# Shaping a minibinder against a Vibrionaceae response regulator

The starting design is a helical minibinder of 76 residues, which lies mainly across two helices of a response regulator from Vibrionaceae. Structures and binding outcomes alike are computed, not measured, with every verdict predicted from a model of the interface.

The target sequence is: MSSKPIHLIPFLYQILIEDQLDDFSVLELRDRYLALAGSTLDKAAARRLVYRHILRLENKQLLCKVSVKGTKKVTYQKTDLFSKATWELTKHNSTTKVSENNDSSYESKSDSPKTVLQERLEQCESDFLACLQEFQTYQGLSSEFPHLKEGLHDVRSKTKIQSSKLVGQIRAIKMALALS

The starting sequence is: NYEKTLEKIKKIAKEYAKEEGIELDDESYGYIEGFAMLLYAGAYTYKELVEFFKKYGLEEYVEYFDEEEIEEILSQ

Predicted starting complex, target first:
Amino acid sequence: MSSKPIHLIPFLYQILIEDQLDDFSVLELRDRYLALAGSTLDKAAARRLVYRHILRLENKQLLCKVSVKGTKKVTYQKTDLFSKATWELTKHNSTTKVSENNDSSYESKSDSPKTVLQERLEQCESDFLACLQEFQTYQGLSSEFPHLKEGLHDVRSKTKIQSSKLVGQIRAIKMALALS
Amino acid sequence: NYEKTLEKIKKIAKEYAKEEGIELDDESYGYIEGFAMLLYAGAYTYKELVEFFKKYGLEEYVEYFDEEEIEEILSQ
């Protein structure tokens, strides 16, 4: 094999390869996907699915993001690499494994100091995202259930402070990684 | 200041969601605020932050933005 084939799930293969759609928005691709997949799929889920595939193809430089002048609307156009790529149909409509990258997720370096710092960074990133969701949940609960607002005030303040602490930790670990 | 930066970033996300027919809930605003916090603190470049969100399956929450708009906001 002279180059690794790029896998597409059947409905996206039909839209992008067989129907040759180009210069499209996320919502345009979603609508075409829904037309093939039927109305049982949720619009929000379909949008997340097609967007994930758009990002994968953009990361491989097979699509390029184009901003429409005078609006905030974004479209995607096929690149020259798209026309030169070898495309292969995925045998099922399930999630494509991301391990097709040349960069193996073969983390055999787990004992190095850089690997330890990377693991700590990932833990802080995960904790930060959880903290943000906790904070927003307390805001939503306080609005939806006014009688809880006073009781939730302190825990909401503590989660905001914790998020700021995690930002500081992330900065410090990233600096340490840069020096490694 | 941070509050003004957050409001500008929220405005961009709201305008994109309105144009695309997307409803923003509390979860969405949580990730948008996290995006703004990390950018404002200088912890990540825009491209690094997009990769961070992709790693955690959150790429849909950064599609509202592009690099040029974010750089303009951060430049004051």
């Amino acid at each position: 094999m002279s180059s690794k084939p790029i896998h597409l799930i059947p409905f996206l293969y039909q839209i992008l390869i067989e129907d040759q759609l180009d210069d499209f928005s996320v919502l345009e691709l979603r609508d075409r996907y829904l037309a093939l997949a039927g109305s049982t799929l949720d619009k929000a889920a379909a949008r997340r699915l097609v967007y994930r595939h758009i990002l994968r193809l953009e990361n491989k430089q097979l699509l390029c993001k184009v901003s429409v002048k005078g609006t905030k609307k974004v479209t995607y156009q096929k690149t020259d690499l798209f026309s030169k790529a070898t495309w292969e149909l995925t045998k099922h409509n399930s999630t494509t494994k991301v391990s097709e990258n040349n960069d193996s997720s073969y983390e055999s370096k787990s004992d190095s100091p850089k690997t330890v710092l990377q693991e700590r960074l990932e833990q802080c990133e995960s904790d930060f995202l959880a903290c943000l969701q906790e904070f927003q949940t307390y805001q939503g609960l306080s609005s939806e259930f006014p009688h809880l607002k006073e009781g939730l005030h302190d825990v909401r303040s503590k989660t905001k402070i914790q998020s700021s602490k995690l930002v500081g930790q992330i900065r410090a670990i990233k600096m340490a990684l840069a020096l490694s | 200041n941070y509050e003004k930066t957050l409001e500008k970033i929220k405005k961009i996300a709201k305008e994109y969601a309105k144009e695309e027919g997307i409803e923003l809930d509390d979860e969405s605003y949580g990730y948008i605020e996290g995006f703004a916090m990390l950018l404002y603190a200088g912890a990540y470049t825009y491209k690094e932050l997009v990769e961070f969100f992709k790693k955690y399956g959150l790429e849909e929450y950064v599609e509202y933005f592009d690099e040029e708009e974010i750089e303009e906001i951060l430049s004051q």

The binder's second and third helices supply most contacts. Its M37 and L38 rest on target F128, while its Y31, F52, Y56 and L58 gather around target L129. Binder E48 and K55 add salt bridges. All edits are to the binder, and each variant is compared with the parent sequence, the best design so far.

## 1. I22Y, A43Q and K54N

Loop residue I22 has no lasting target contact, loop residue A43 rests on target R171, and K54 in helix 3 grazes target N59. The predicted effect of these edits on binding is strongly detrimental. No reliable pose emerges, leaving the cause unresolved.

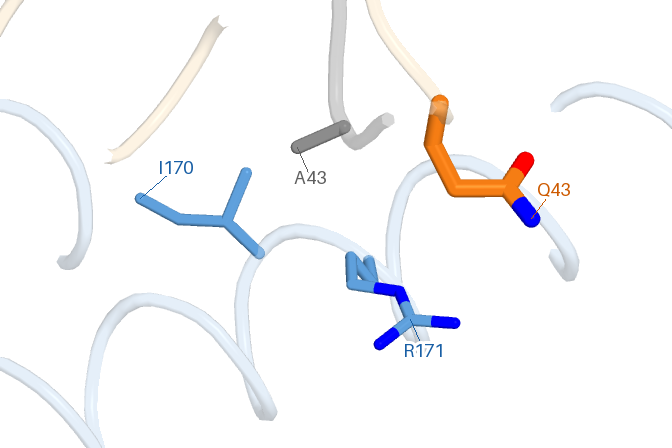
A43Q overlaid on the parent pose near target I170 and R171, with the old side chain gray, the new one orange and target residues blue. Dashes in these pictures mark polar contacts in a single prediction; the description keeps to bonds found in a majority of the models.

## 2. G30I and Y56D

G30 in helix 2 skims target L132, Q133 and Q136. Y56 in helix 3 hydrogen-bonds to the target's E122 backbone and lies against E125, S126 and L129. Predicted affinity following these edits turns out much lower. The pose moves, I30 meets target L132 and F135, and D56 retains only L129. Either the bulk at position 30 or a negative charge near the target's glutamates could be responsible.

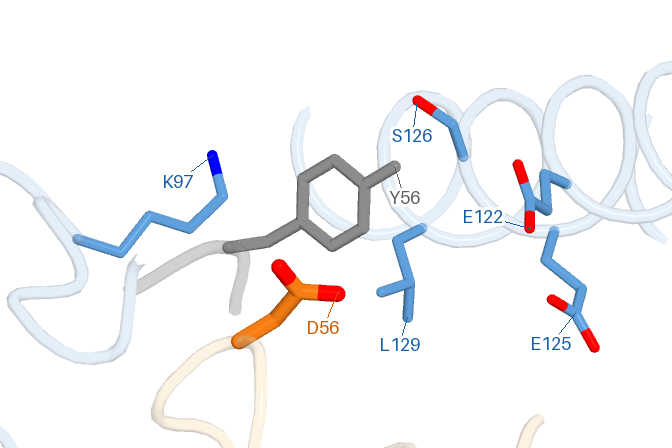
Y56D with target K97, E122, E125, S126 and L129.

## 3. Y31K and L38I

In helix 2, Y31 covers target L129 and Q133, and L38 touches target F128 and V167. Introduced into the parent sequence, these edits produce a large predicted loss in binding. The model finds no dependable placement. Replacing a ring with a charge and moving leucine's branch point may both disturb hydrophobic packing.

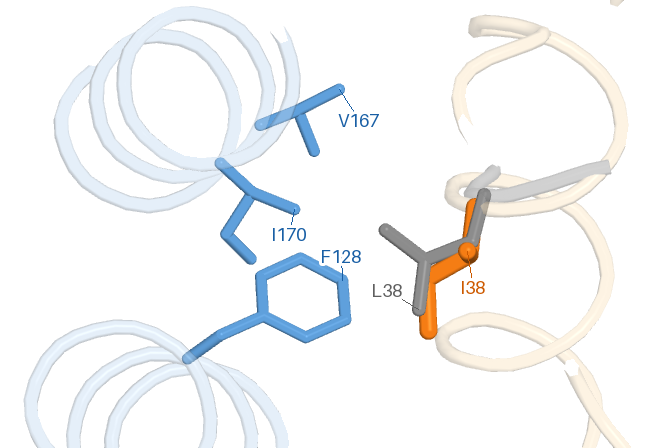
L38I overlaid on the parent pose near target F128, V167 and I170.

## 4. I22V, Y44P and Y46F

Loop residue Y44 hydrogen-bonds to target E125 and leans on I170 and K174, whereas I22 and Y46 (helix 3) make no consistent contact. Carrying these edits, the binder is expected to attach far less firmly. No credible pose results. Proline removes the tyrosine's ring and hydroxyl and constrains the loop, making it a plausible but unproven cause.

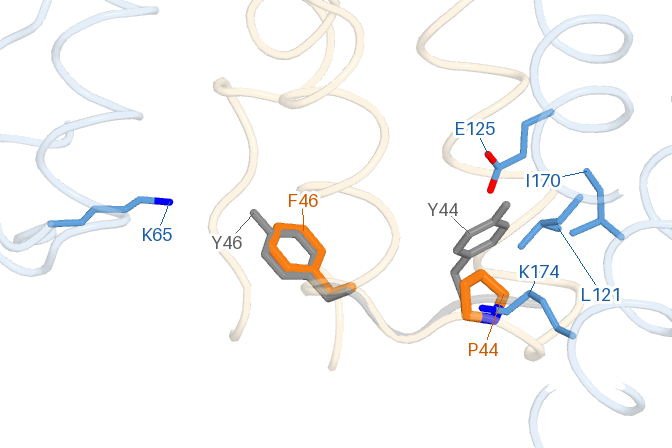
Y44P and Y46F overlaid on the parent pose near target K65, L121, E125, I170 and K174.

## 5. Y29S

Y29 in helix 2 only brushes target Q136. Versus the parent sequence, Y29S is predicted to bind about equally well. The pose shifts and serine settles against Q136, suggesting that the ring is dispensable. The edit is not kept.

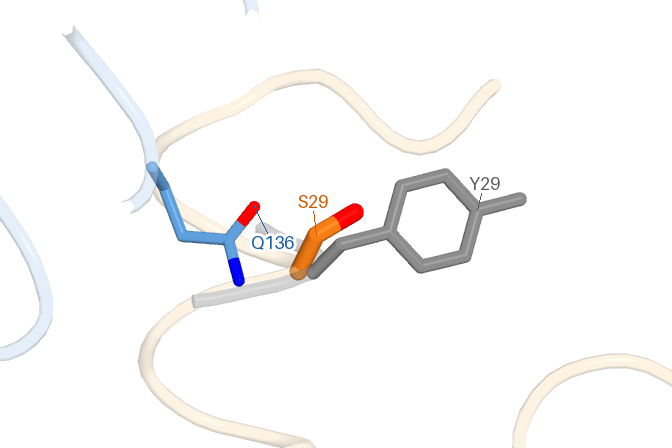
Y29S beside target Q136.

## 6. I22L and L38F

I22 lacks a regular partner, while L38 sits against target F128 and V167. For predicted binding, these edits are detrimental. L22 grazes target S94 and T95, F38 additionally reaches I170, and binder Y56 loses target S126. The larger ring may fit poorly despite its added contact, though its effect is not isolated.

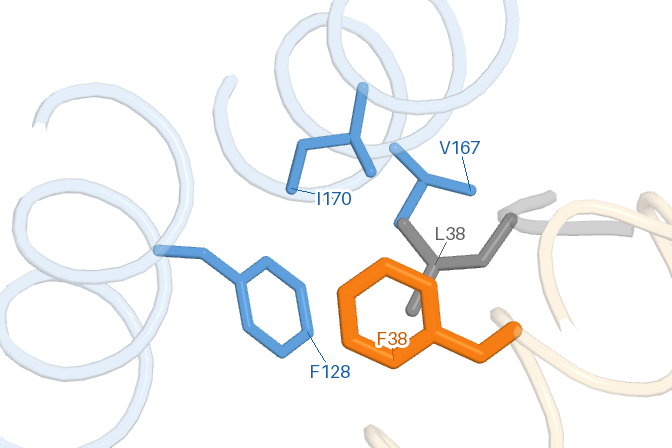
L38F with target F128, V167 and I170.

## 7. D26N

D26 in helix 2 lightly touches target Q136 and G140. The computed effect of D26N on binding is roughly neutral. Asparagine makes the same faint contacts, so the charge seems unimportant. The parent sequence stands.

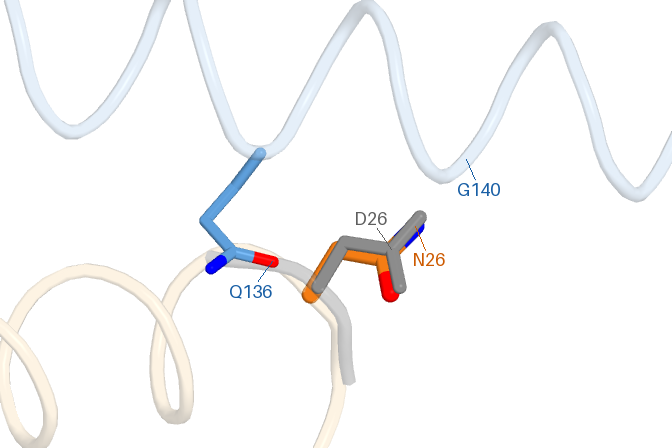
D26N near target Q136 and G140, with the parent overlaid on the new pose.

## 8. E15P, Y44L and D66L

E15 in helix 1 and loop residue D66 have no stable target contacts, while Y44 engages target E125, I170 and K174. Modeled affinity following these edits turns out far lower. The pose changes, P15 and L66 find no partners, and L44 keeps only K174. The lost tyrosine contacts may matter, but proline could also disrupt helix 1.

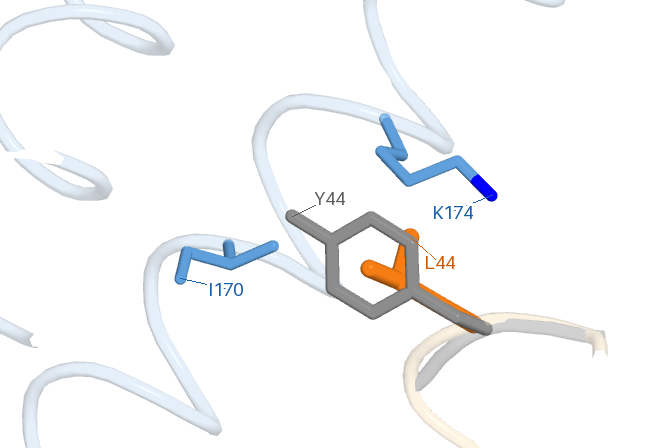
Y44L near target I170 and K174, with the parent overlaid on the new pose.

## 9. T5V, E20N and D26N

T5 and E20 in helix 1 have no persistent target contact, and D26 skims target Q136 and G140. Together, these edits produce a predicted gain in binding. In a shifted pose, N20 hydrogen-bonds to the backbone of target K72 and V74 and touches K73. Binder E19 also reaches target K72, and binder E60 reaches target Y51. V5 contacts nothing and D26N alone is neutral, so N20 is the likeliest contributor. This variant becomes the parent sequence.

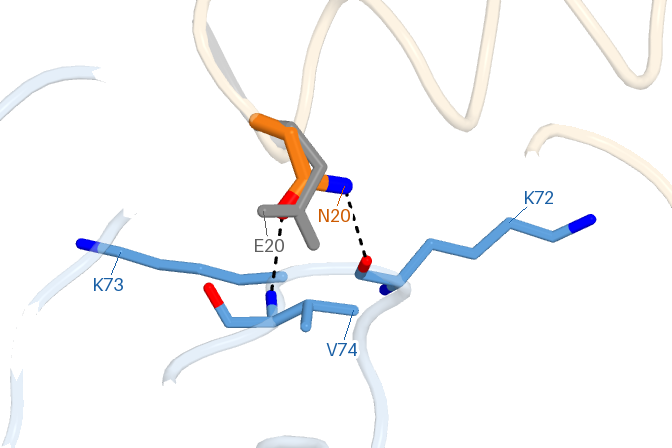
E20N near target K72, K73 and V74, with the parent overlaid on the new pose.

## 10. G34L, L38Y and E60V

G34 in helix 2 lies just within reach of target F128 and L132, and L38 meets F128 and V167. E60 in helix 4 forms a salt bridge with target R47 and touches R48 and Y51. With these edits, the binder is expected to attach much less firmly. No trustworthy pose is found. Crowding around target F128 and the lost charge pair are both possible causes.

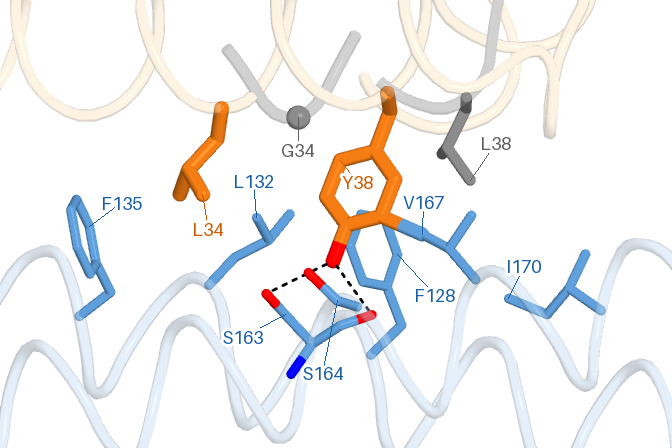
L38Y and G34L with target F128, L132, F135, S163, S164, V167 and I170.

## 11. Y56K

Y56 bonds to the target's E122 backbone and covers E125, S126 and L129. Against the parent sequence, Y56K is predicted to be about as good a binder. Lysine hydrogen-bonds to target S126 and still touches L129, although binder K55 loses its salt bridge to target E125. A long, positive side chain apparently can replace the ring beside this acidic patch. The edit is not retained.

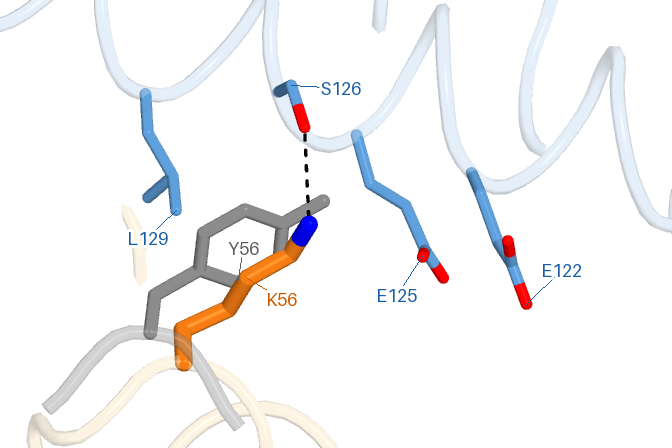
Y56K with target E122, E125, S126 and L129.

## 12. E19A

E19 in helix 1 lies against target K72 and K73. For predicted binding, E19A is beneficial. Alanine keeps both contacts, and binder E60 gains a salt bridge to target R48 while losing Y51, which binder E59 now touches. Alanine may steady the helix, though the contacts do not clearly explain the gain. The edit joins the parent sequence.

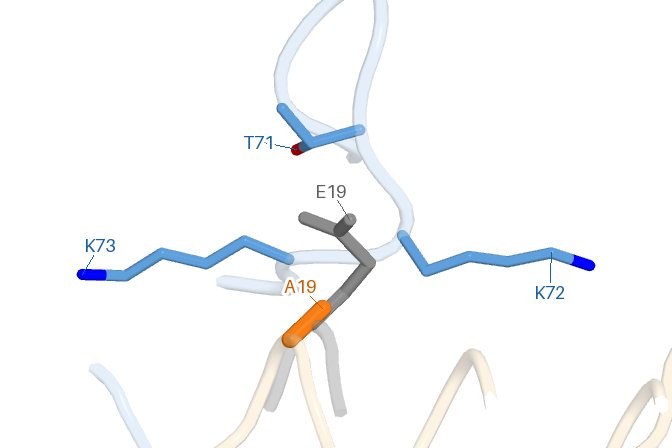
E19A with target T71, K72 and K73.

## 13. N20E

N20 hydrogen-bonds to the backbone of target K72 and V74 and touches K73. The predicted effect of N20E on binding is detrimental. Glutamate loses these contacts and rests on target L27 instead. This single reversal supports a role for the amide, which can both donate and accept hydrogen bonds. N20 stays.

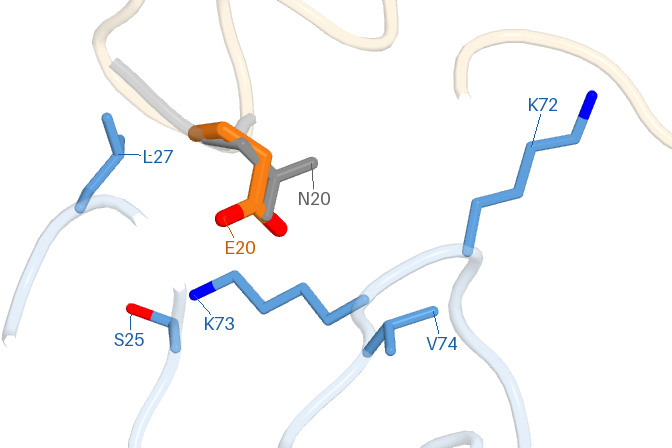
N20E with target S25, L27, K72, K73 and V74.

## 14. S28D and G30A

In helix 2, S28 has no regular target contact, and G30 grazes target L132 and Q136. Computed affinity following these edits turns out higher. D28 forms salt bridges with target R47 and R48, and A30 fits against L132 and Q136. Binder D25 also pairs with target R48, and binder Y16 hydrogen-bonds to target Y51, though binder E59 loses Y51 and R52. Charge pairing and a small, helix-favoring methyl group may each help. Both edits enter the parent sequence.

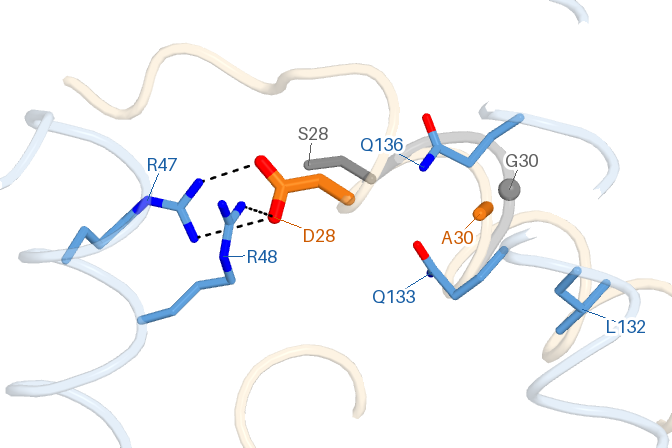
G30A and S28D with target R47, R48, L132, Q133 and Q136.

## 15. E48K

E48 in helix 3 forms a salt bridge with target K174. Introduced into the parent sequence, E48K produces little net change in predicted binding. Lysine finds no lasting partner, implying that the bridge contributes little. The edit is set aside.

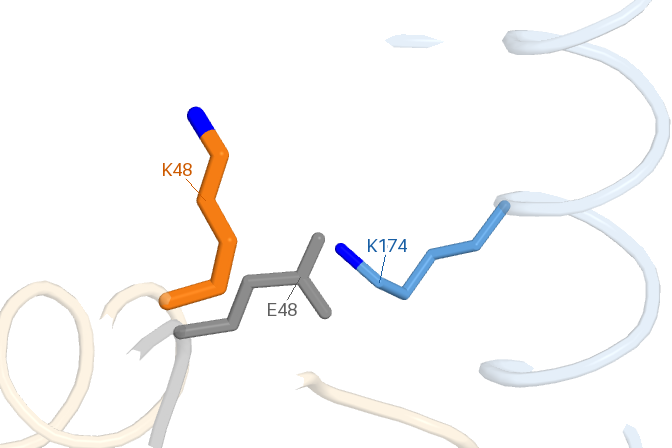
E48K beside target K174.

## 16. D28E and E63V

D28 pairs with target R47 and R48. E63 in helix 4 touches target Y51 and L55 and pairs with K65, but lies near the like-charged E58. Carrying these edits, the binder is expected to attach with similar firmness. E28 preserves both salt bridges, and V63 keeps Y51 and L55. Losing an attraction and a repulsion together may balance out. Neither edit is adopted.

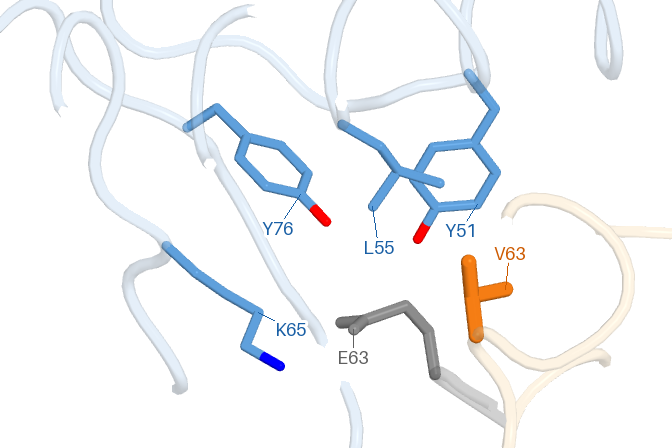
E63V with target Y51, L55, K65 and Y76.

## 17. M37A and E48Q

M37 in helix 2 rests on target F128 and S163, and E48 pairs with target K174. Versus the parent sequence, this variant is predicted to bind about as well. A37 only brushes F128 and Q48 only brushes K174, suggesting that neither original side chain is essential. The parent sequence is unchanged.

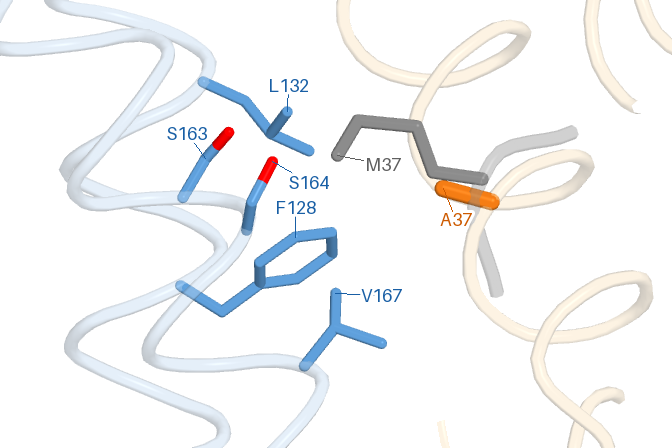
M37A with target F128, L132, S163, S164 and V167.

## The resulting design and the target's preferences

The best design is variant 14, carrying T5V, E19A, E20N, D26N, S28D and G30A. It is predicted to bind far better than the start, with a confidently modeled interface.

Its sequence is: NYEKVLEKIKKIAKEYAKANGIELDNEDYAYIEGFAMLLYAGAYTYKELVEFFKKYGLEEYVEYFDEEEIEEILSQ

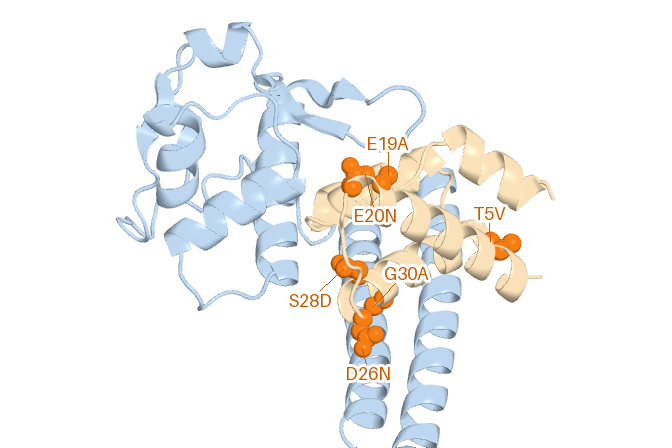
The final complex, with the target pale blue, the binder pale orange and side chains that differ from the start as orange spheres.

The predictions favor a binder that joins the target's hydrophobic helical face to its neighboring basic surface. The clearest preferences are asparagine at binder position 20, bonding to the backbone of target K72 and V74, and alanine at 19. They also favor an acidic residue at 28, facing target R47 and R48, together with alanine at 30 against L132.

On the hydrophobic face, the models support keeping binder L38 against target F128 and V167, Y31 against L129, and Y44 against E125 and I170. Every variant altering these fares worse, although each includes other edits. The same caveat applies to what seems best avoided: bulky residues at binder positions 30 and 34, aspartate at 56, and proline at 15 or 44. The substitutions tried at 26, 29, 37, 48 and 63, like lysine at 56, appear to be tolerated.